# Tuning an antibody against a DUF771 protein

The target is a DUF771 domain-containing protein from Schleiferilactobacillus harbinensis, possibly just one domain of it. The binder is an antibody Fv, made of a heavy and a light variable domain.

Target: MPELVKRYHQNPTWFADNVFQVPRFMKVLRGQCVMYPREGVKGYTCEPEAFGEFMKKWFPEIAQNAIKGGKF

Starting binder: VH: QVQLVQSGAEVKKPGSSVKVSCKASGYNFTYYNIHWVRQAPGQGLEWIGYIYPGDDETEYNQKFKDKATITADESTNTAYMELSSLRSEDTAVYYCARLTLVSSYWGQGTLVTVSS VL: DIQMTQSPSTLSASVGDRVTITCSASSSVAFLHWYQQKPGKAPKLLIYTDDRLASGVPARFSGSGSGTEFTLTISSLQPDDFATYYCHQNFETPYTFGQGTKVEVK

Predicted structure:
């Protein structure tokens, strides 16, 4: 998470609300490149290369929707 | 080094069931989905479903939701797919695979033959 | 469901030829992959996320396209390249493959 905060200038809650917990994205990310929280695991862990490719494709749309309060 | 090793070939009669195993090594088993993909003789690839071993959540192709049951055992780093009510058209090679946006690792495949 | 249609289904070619395979999706796809498969073997990833070469894949392979139309190109076909090629989307479940394109010796 700290690396994501630095790269995208967004806090961990922003990532949860606008990326990790969006149902459409969750189906793509979980088990492909993001380990989601479970019992005994508090945060999200991202595989850097695969998550980077995802964000490259989607970040402009994610950021715009977050500003407008929309969802995918 | 990531490896997926599948159980051996099976010959089954119609109406029976089969459980194929896929033992993973070389990575954190709970971090990635394990997919199951079938290939009938002379045919293309068809996605069956996946399991996320971290919380045992599954997703199925609707075509297979009443045919296949996908499970995982974290203690042995092994995923399983059980096929029920086998018919001759279920004859195929079944692969397990770890698929991400940037990489893929495949088991060697398991031939399941269903014949009288 | 997103249907993936490849063209051609079979392609006869000689060593040195430029080979082009197309994949058409029934709706927009964000992540398109290309696989190579030889008889008796599991598929091998060639191209990921439309146009990225997988590790160890020769530079003669390239991917292009976006949205619904994608192309795999082999700039100069080699003997090792006679195989079946599949496009694959892992963007929206059910994940789907194209029907395959067999590249065989002319």
């Amino acid at each position: 998470m700290p690396e994501l905060v630095k790269r995208y200038h967004q806090n961990p809650t922003w990532f949860a609300d606008n990326v990790f917990q969006v149902p459409r994205f969750m189906k793509v990310l979980r088990g492909q490149c993001v380990m989601y929280p479970r019992e005994g695991v508090k945060g999200y862990t991202c595989e850097p290369e695969a998550f980077g490719e995802f964000m490259k494709k989607w970040f402009p749309e994610i950021a715009q929707n977050a500003i407008k309060g929309g969802k995918f | 080094q990531v490896q997926l090793v599948q159980s051996g070939a099976e010959v089954k009669k119609p109406g029976s069931s089969v459980k194929v195993s896929c033992k993973a090594s070389g990575y954190n088993f709970t971090y990635y989905n394990i997919h199951w993909v079938r290939q009938a003789p002379g045919q293309g690839l068809e996605w069956i479903g996946y399991i996320y071993p971290g919380d045992d959540e599954t997703e199925y192709n609707q075509k297979f939701k009443d045919k296949a049951t996908i499970t995982a055992d974290e203690s042995t780093n092994t995923a399983y797919m059980e096929l029920s009510s086998l018919r001759s058209e279920d004859t195929a090679v079944y692969y397990c695979a770890r698929l991400t946006l940037v990489s893929s690792y495949w088991g060697q495949g398991t031939l399941v033959t269903v014949s009288s | 469901d997103i249907q993936m249609t490849q063209s051609p289904s079979t392609l006869s070619a000689s060593v040195g030829d430029r080979v082009t395979i197309t994949c058409s999706a029934s709706s927009s796809v964000a992540f398109l992959h290309w696989y190579q498969q030889k008889p008796g073997k599991a598929p091998k990833l060639l191209i990921y996320t439309d146009d990225r070469l997988a590790s160890g894949v020769p530079a003669r392979f390239s991917g292009s396209g976006s949205g619904t139309e994608f192309t795999l190109t082999i700039s100069s076909l080699q003997p090792d390249d006679f195989a079946t090629y599949y496009c694959h989307q892992n963007f929206e479940t059910p994940y789907t493959f194209g029907q395959g394109t067999k590249v065989e010796v002319k």

The site combines two kinds of surface. Helices supply hydrophobic residues such as V28, F54 and W58, alongside the charged E49, E53 and K57, while a loop runs from R30 through R38. Numbering is sequential along each chain, with no antibody scheme applied.

Every structure and outcome here is computed, and none comes from an assay. Each variant is built on the running best and compared with it. We begin with a design that cannot be placed on the target with confidence, so its contacts are unknown.

1. What is the predicted outcome of heavy Y32D, which trades an aromatic ring in CDR-H1 for a small acid? A reduction in binding. The variant has no reliable pose either, so contacts cannot explain the drop.

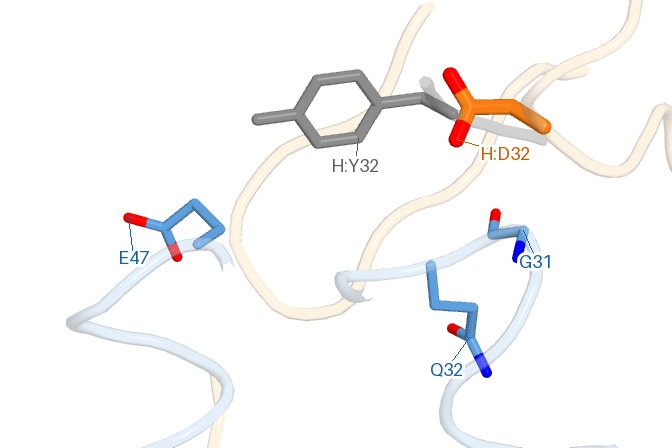
Heavy Y32D with target G31, Q32 and E47, showing the old side chain in gray, the new one in orange and the target's residues in blue. The close-ups each come from a single predicted structure, whose polar contacts are dashed; the discussion ignores those that don't recur across predictions.

2. Following heavy Y32R + L99R, which put positive charges in CDR-H1 and CDR-H3, how does the binder compare with the running best? It is predicted to bind worse. Its placement stays uncertain, and we cannot tell which arginine is responsible.

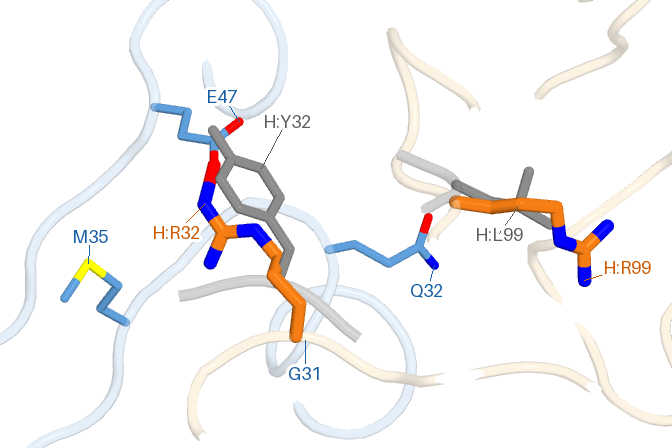
Heavy Y32R + L99R with target G31, Q32, M35 and E47.

3. In what direction, if any, does light R52K in CDR-L2 move binding? The prediction stays about where it is. Lysine keeps the positive charge, which may be why little changes, though there is still no dependable pose. We keep arginine.

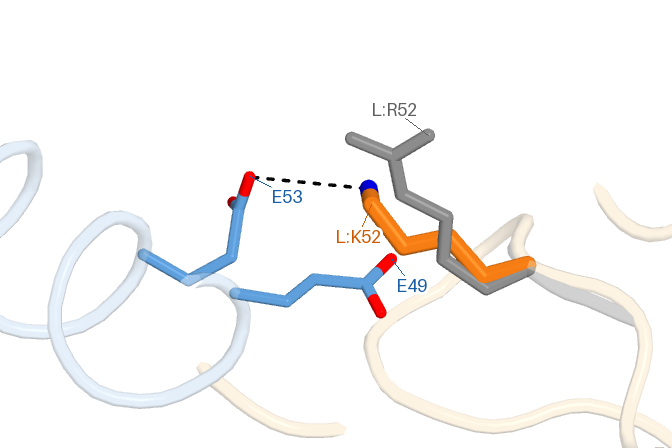
Light R52K with target E49 and E53, the old binder laid onto the new pose.

4. Does heavy L101K + light D50E, adding a charge to CDR-H3 and lengthening an acid in CDR-L2, improve recognition? No, predicted recognition worsens. With the binding geometry unresolved, no contact accounts for the loss.

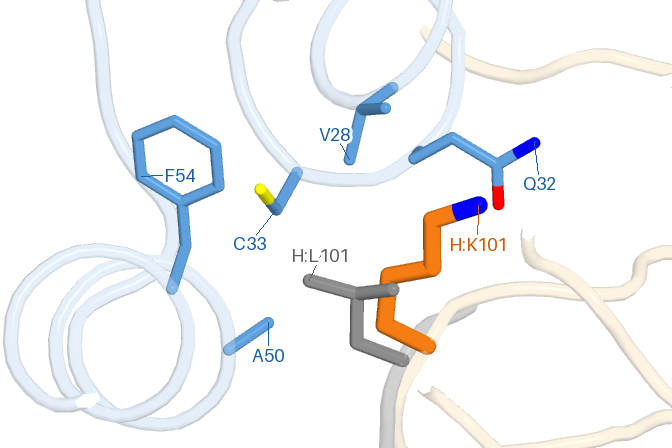
Heavy L101K with target V28, Q32, C33, A50 and F54.

5. What comes of heavy E57W + light R52N, which remove a charge from each of CDR-H2 and CDR-L2? A reduction in predicted binding. Again the complex is too uncertain to say why.

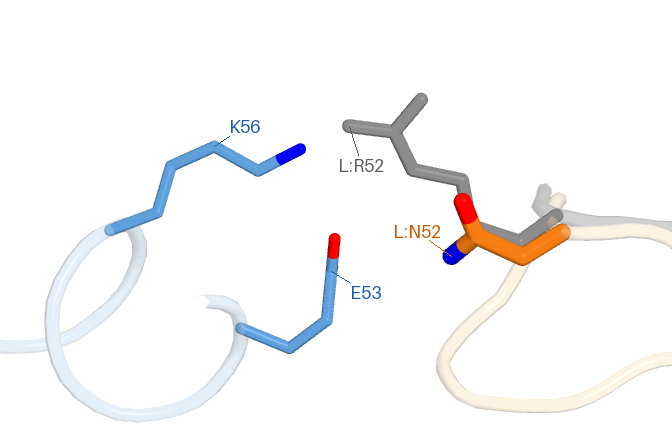
Light R52N with target E53 and K56.

6. With heavy Y52W, a larger aromatic in CDR-H2, how does the binder compare? It is expected to bind worse than the running best. Tryptophan adds bulk and lacks tyrosine's hydroxyl, but without a trustworthy pose either explanation is a guess.

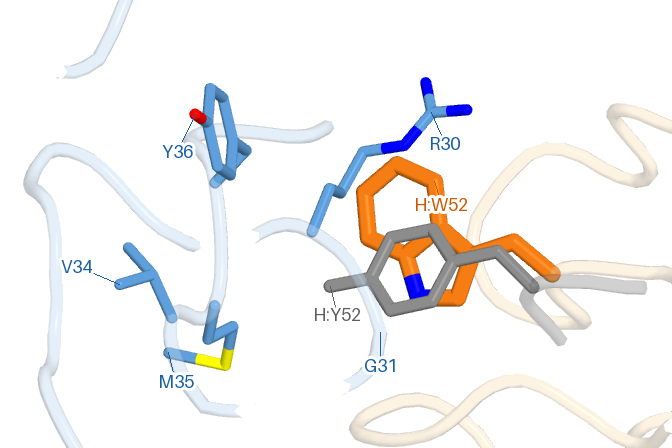
Heavy Y52W with target R30, G31, V34, M35 and Y36.

7. Which way does light Y48D, a framework substitution next to CDR-L2, move predicted binding? Upward, and this variant becomes the running best. The antibody now has a pose we can read, yet light D48 makes no consistent contact with the target. The benefit may be indirect, perhaps from removing a ring that obstructs the approach.

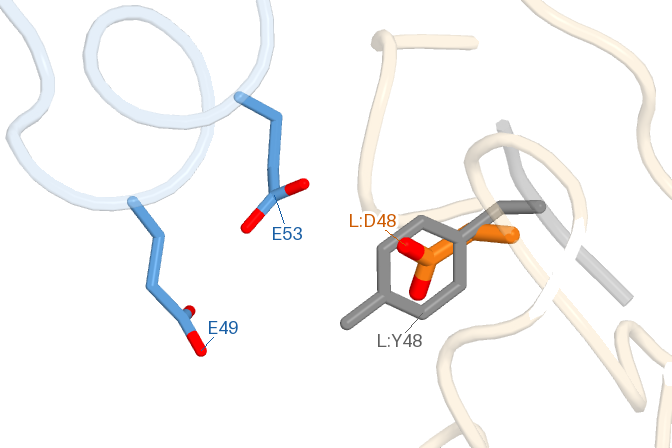
Light Y48D with target E49 and E53.

8. Heavy E57 forms a salt bridge with target R30, while light R52 lies against target E49 and E53 and pairs its charge with E49. Does heavy E57Y + light R52P improve recognition? No, predicted recognition worsens sharply, and the pose becomes unreliable. Both salt-bridging side chains are gone and proline may distort CDR-L2, but this variant cannot separate those effects.

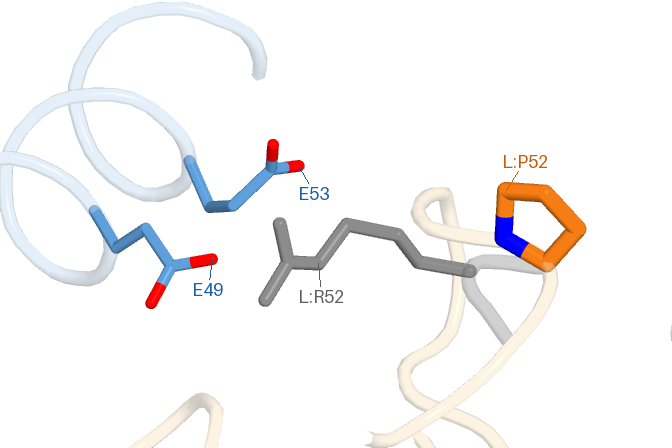
Light R52P with target E49 and E53, the variant laid onto the earlier design's pose.

9. Heavy G54 in CDR-H2 only grazes target R38, and light F31 in CDR-L1 rests against target F54, K57 and W58. What is the outcome of heavy G54F + light F31H? A large reduction in predicted binding, with no clear placement left. A ring may not fit where glycine sits, or the more polar histidine may suit the aromatic patch poorly.

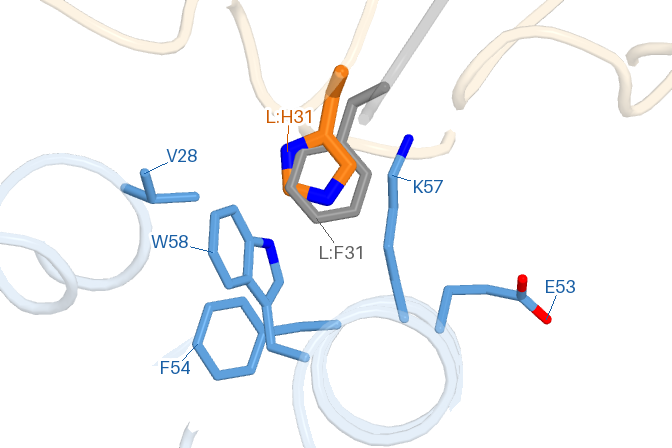
Light F31H with target V28, E53, F54, K57 and W58.

10. Heavy L101 touches target F54, and light F91 in CDR-L3 touches target W58. Following heavy L101D + light F91I, how does the binder compare? It is predicted to bind far worse, and its position can no longer be trusted. Burying an acid against phenylalanine is probably costly, though losing the ring beside W58 could also matter.

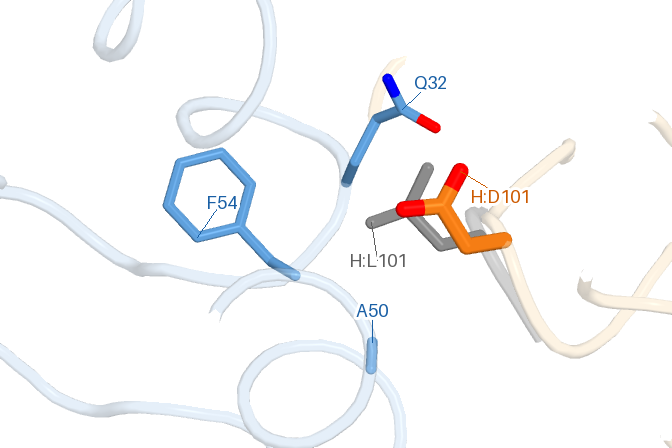
Heavy L101D with target Q32, A50 and F54, the variant laid onto the earlier design's pose.

11. Heavy Y31 in CDR-H1 leans on target M35, and light F31 still covers target F54, K57 and W58. In what direction does heavy Y31G + light F31I move binding? Upward in the prediction, and both substitutions carry forward. Heavy G31 just brushes target G31, V34 and M35, and light I31 retains only W58. Elsewhere, heavy Y52 gains a hydrogen bond to the backbone of target Y36, the heavy G54 backbone gains one to target R38, and heavy L101 reaches target C33. Heavy T30 loses its hydrogen bond to R38, and light T49 loses its packing against target E53. Smaller side chains may let the antibody settle more snugly, though neither substitution can claim the credit alone.

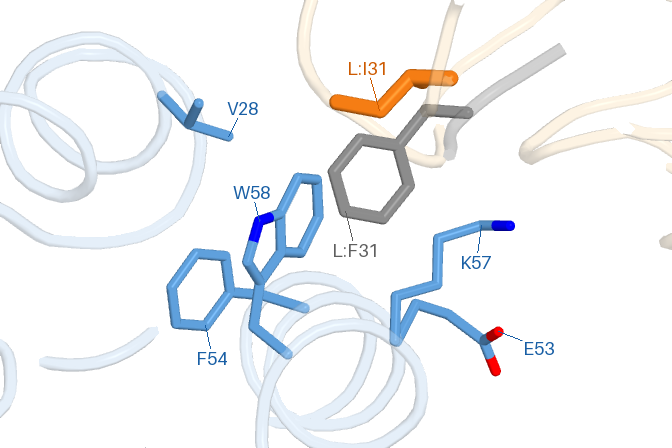
Light F31I with target V28, E53, F54, K57 and W58.

12. Heavy Y32 makes only glancing contact with target G31 and E47, whereas heavy L101 now nestles among target V28, Q32, C33 and F54. Does heavy Y32N + L101M improve recognition? No, computed recognition falls steeply and the pose is lost. Methionine is hydrophobic too, so this pocket may want leucine's branched shape. Alternatively, heavy Y32 may support its own loop, which would fit the earlier drop with aspartate.

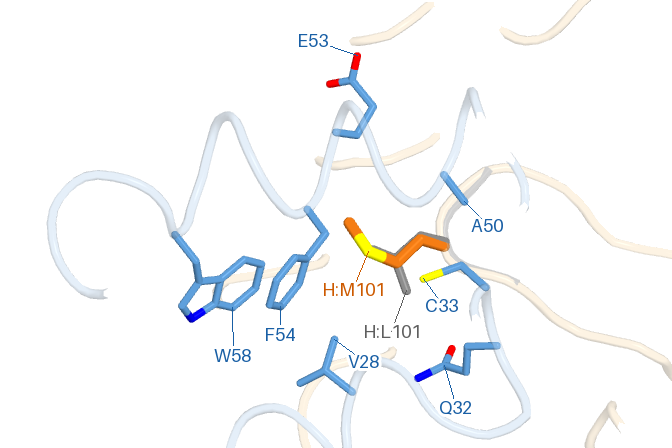
Heavy L101M with target V28, Q32, C33, A50, E53, F54 and W58.

13. Heavy Y52 lies against target R30 and G31 and bonds to the Y36 backbone. Light A30 in CDR-L1 touches target W58 and hydrogen bonds through its backbone to target K57. What is the outcome of heavy Y52M + light A30G? A reduction in predicted binding. Of those contacts, methionine keeps only G31 and glycine only the K57 bond. Heavy T30 regains its bond to target R38, but framework residue heavy E74 loses its salt bridge to R38, and heavy L101 leaves target C33. The thinner contact on both chains probably explains the decline.

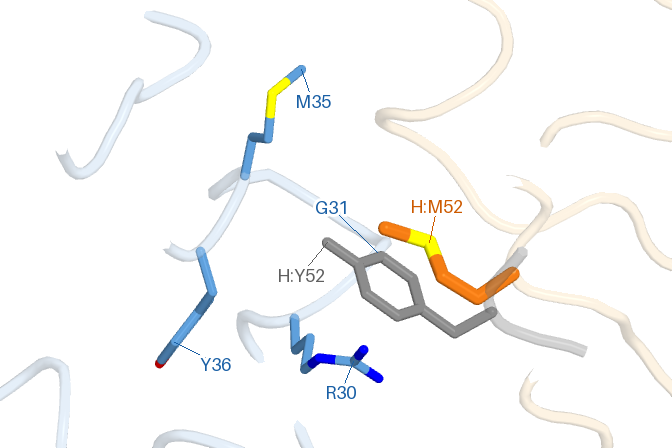
Heavy Y52M with target R30, G31, M35 and Y36.

14. Heavy Y52 holds the target loop as before, and nearby heavy D55 forms a salt bridge with target R30. After heavy Y52Q + D55W, how does the binder compare? It is modelled as binding much worse. Glutamine touches and hydrogen bonds to R30, while tryptophan spreads over target R30, Y36 and P37. These contacts apparently cannot replace the charge pair and the bond to the Y36 backbone.

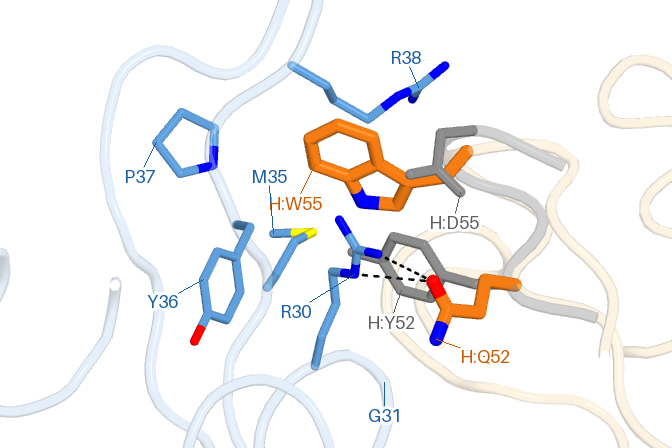
Heavy Y52Q + D55W with target R30, G31, M35, Y36, P37 and R38.

15. Heavy Y52 and G54 hydrogen bond to the target's Y36 backbone and R38, respectively. Which way does heavy Y52A + G54L move predicted binding? Far downward, leaving no credible pose. Alanine cannot span the distance tyrosine does, and leucine may crowd the turn that approaches R38.

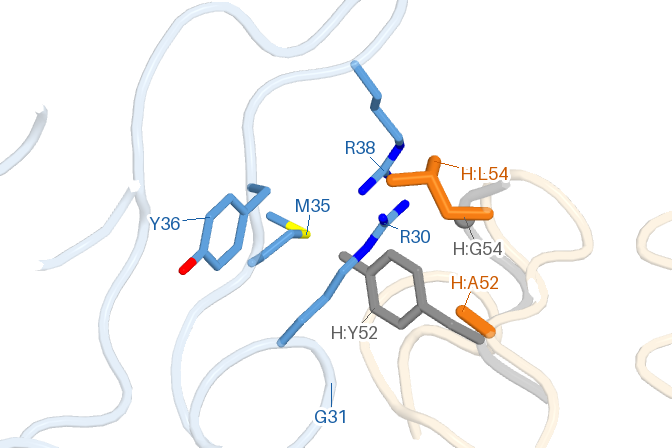
Heavy Y52A + G54L with target R30, G31, M35, Y36 and R38.

16. Light A30 sits against target K57 and W58, and light T49 in CDR-L2 skims target E53 and K57. Does light A30W + T49P improve recognition? No, predicted recognition is much poorer, and the placement is uncertain. Tryptophan may be too large for alanine's space, and proline may bend the loop carrying light D50 and R52.

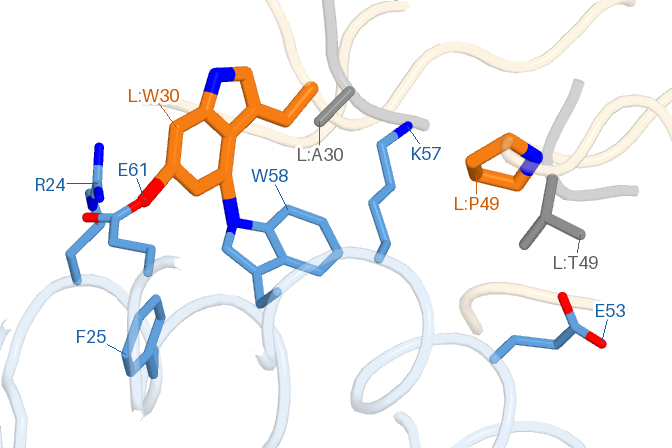
Light A30W + T49P with target R24, F25, E53, K57, W58 and E61.

17. Heavy T30 in CDR-H1 rests on target R38, and heavy E57 pairs with target R30. What is the outcome of heavy T30I + E57Y? An improvement in predicted binding, and both are kept. Isoleucine contacts target M35 as well as R38, plausibly a better hydrophobic match. Tyrosine gives up the salt bridge and lies against R30, whose charge heavy D55 still answers. Since heavy E57Y also appears in variant 8, light R52P is the likelier cause of that drop, although the backgrounds differ.

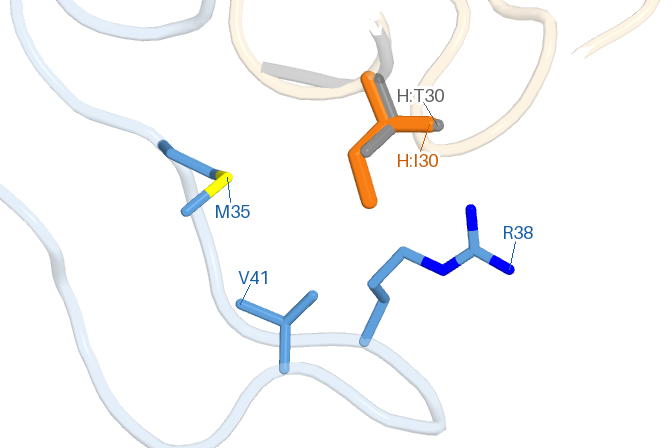
Heavy T30I with target M35, R38 and V41.

The overall best is variant 17, carrying heavy T30I + Y31G + E57Y and light F31I + Y48D. It is predicted to bind far better than the starting design, with moderate confidence in the interface.

Final binder: VH: QVQLVQSGAEVKKPGSSVKVSCKASGYNFIGYNIHWVRQAPGQGLEWIGYIYPGDDYTEYNQKFKDKATITADESTNTAYMELSSLRSEDTAVYYCARLTLVSSYWGQGTLVTVSS VL: DIQMTQSPSTLSASVGDRVTITCSASSSVAILHWYQQKPGKAPKLLIDTDDRLASGVPARFSGSGSGTEFTLTISSLQPDDFATYYCHQNFETPYTFGQGTKVEVK

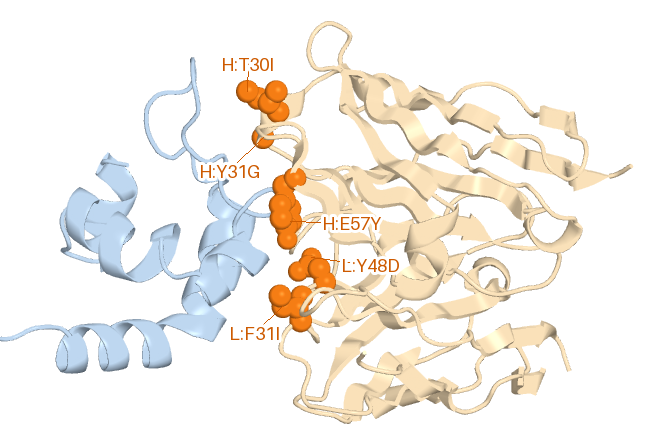
The final complex, with the target in pale blue, the binder in pale orange and side chains that differ from the start as orange spheres.

So what does this target want? Along its loop, the predictions favor a mix of hydrogen bonds, charge pairs and packing from the heavy chain. Tyrosine at heavy 52 covers target R30 and G31 and reaches the Y36 backbone, while heavy N33 bonds to the backbone of R30 and G31. Acids at heavy 55 and 74 meet target R30 and R38, with a tyrosine at heavy 57 beside R30. Glycine suits heavy 54, and a hydrophobic heavy 30 next to a small heavy 31 suits the surface at target M35.

On the helices, the predictions favor compact hydrophobic groups bordered by complementary charges. Heavy L101 meets target F54, heavy V102 sits by target A50, and light A30, I31 and F91 surround target W58. Light D50 pairs with target K57, and light R52 with target E49 and E53. Aspartate is preferred over tyrosine at light 48, despite making no steady contact.

The predictions argue against replacing heavy Y32, Y52 or L101, adding bulk at heavy 54 or light 30, and putting proline in CDR-L2. Most of those warnings come from paired substitutions, so they are firmest for heavy Y32 and Y52, which are also changed alone.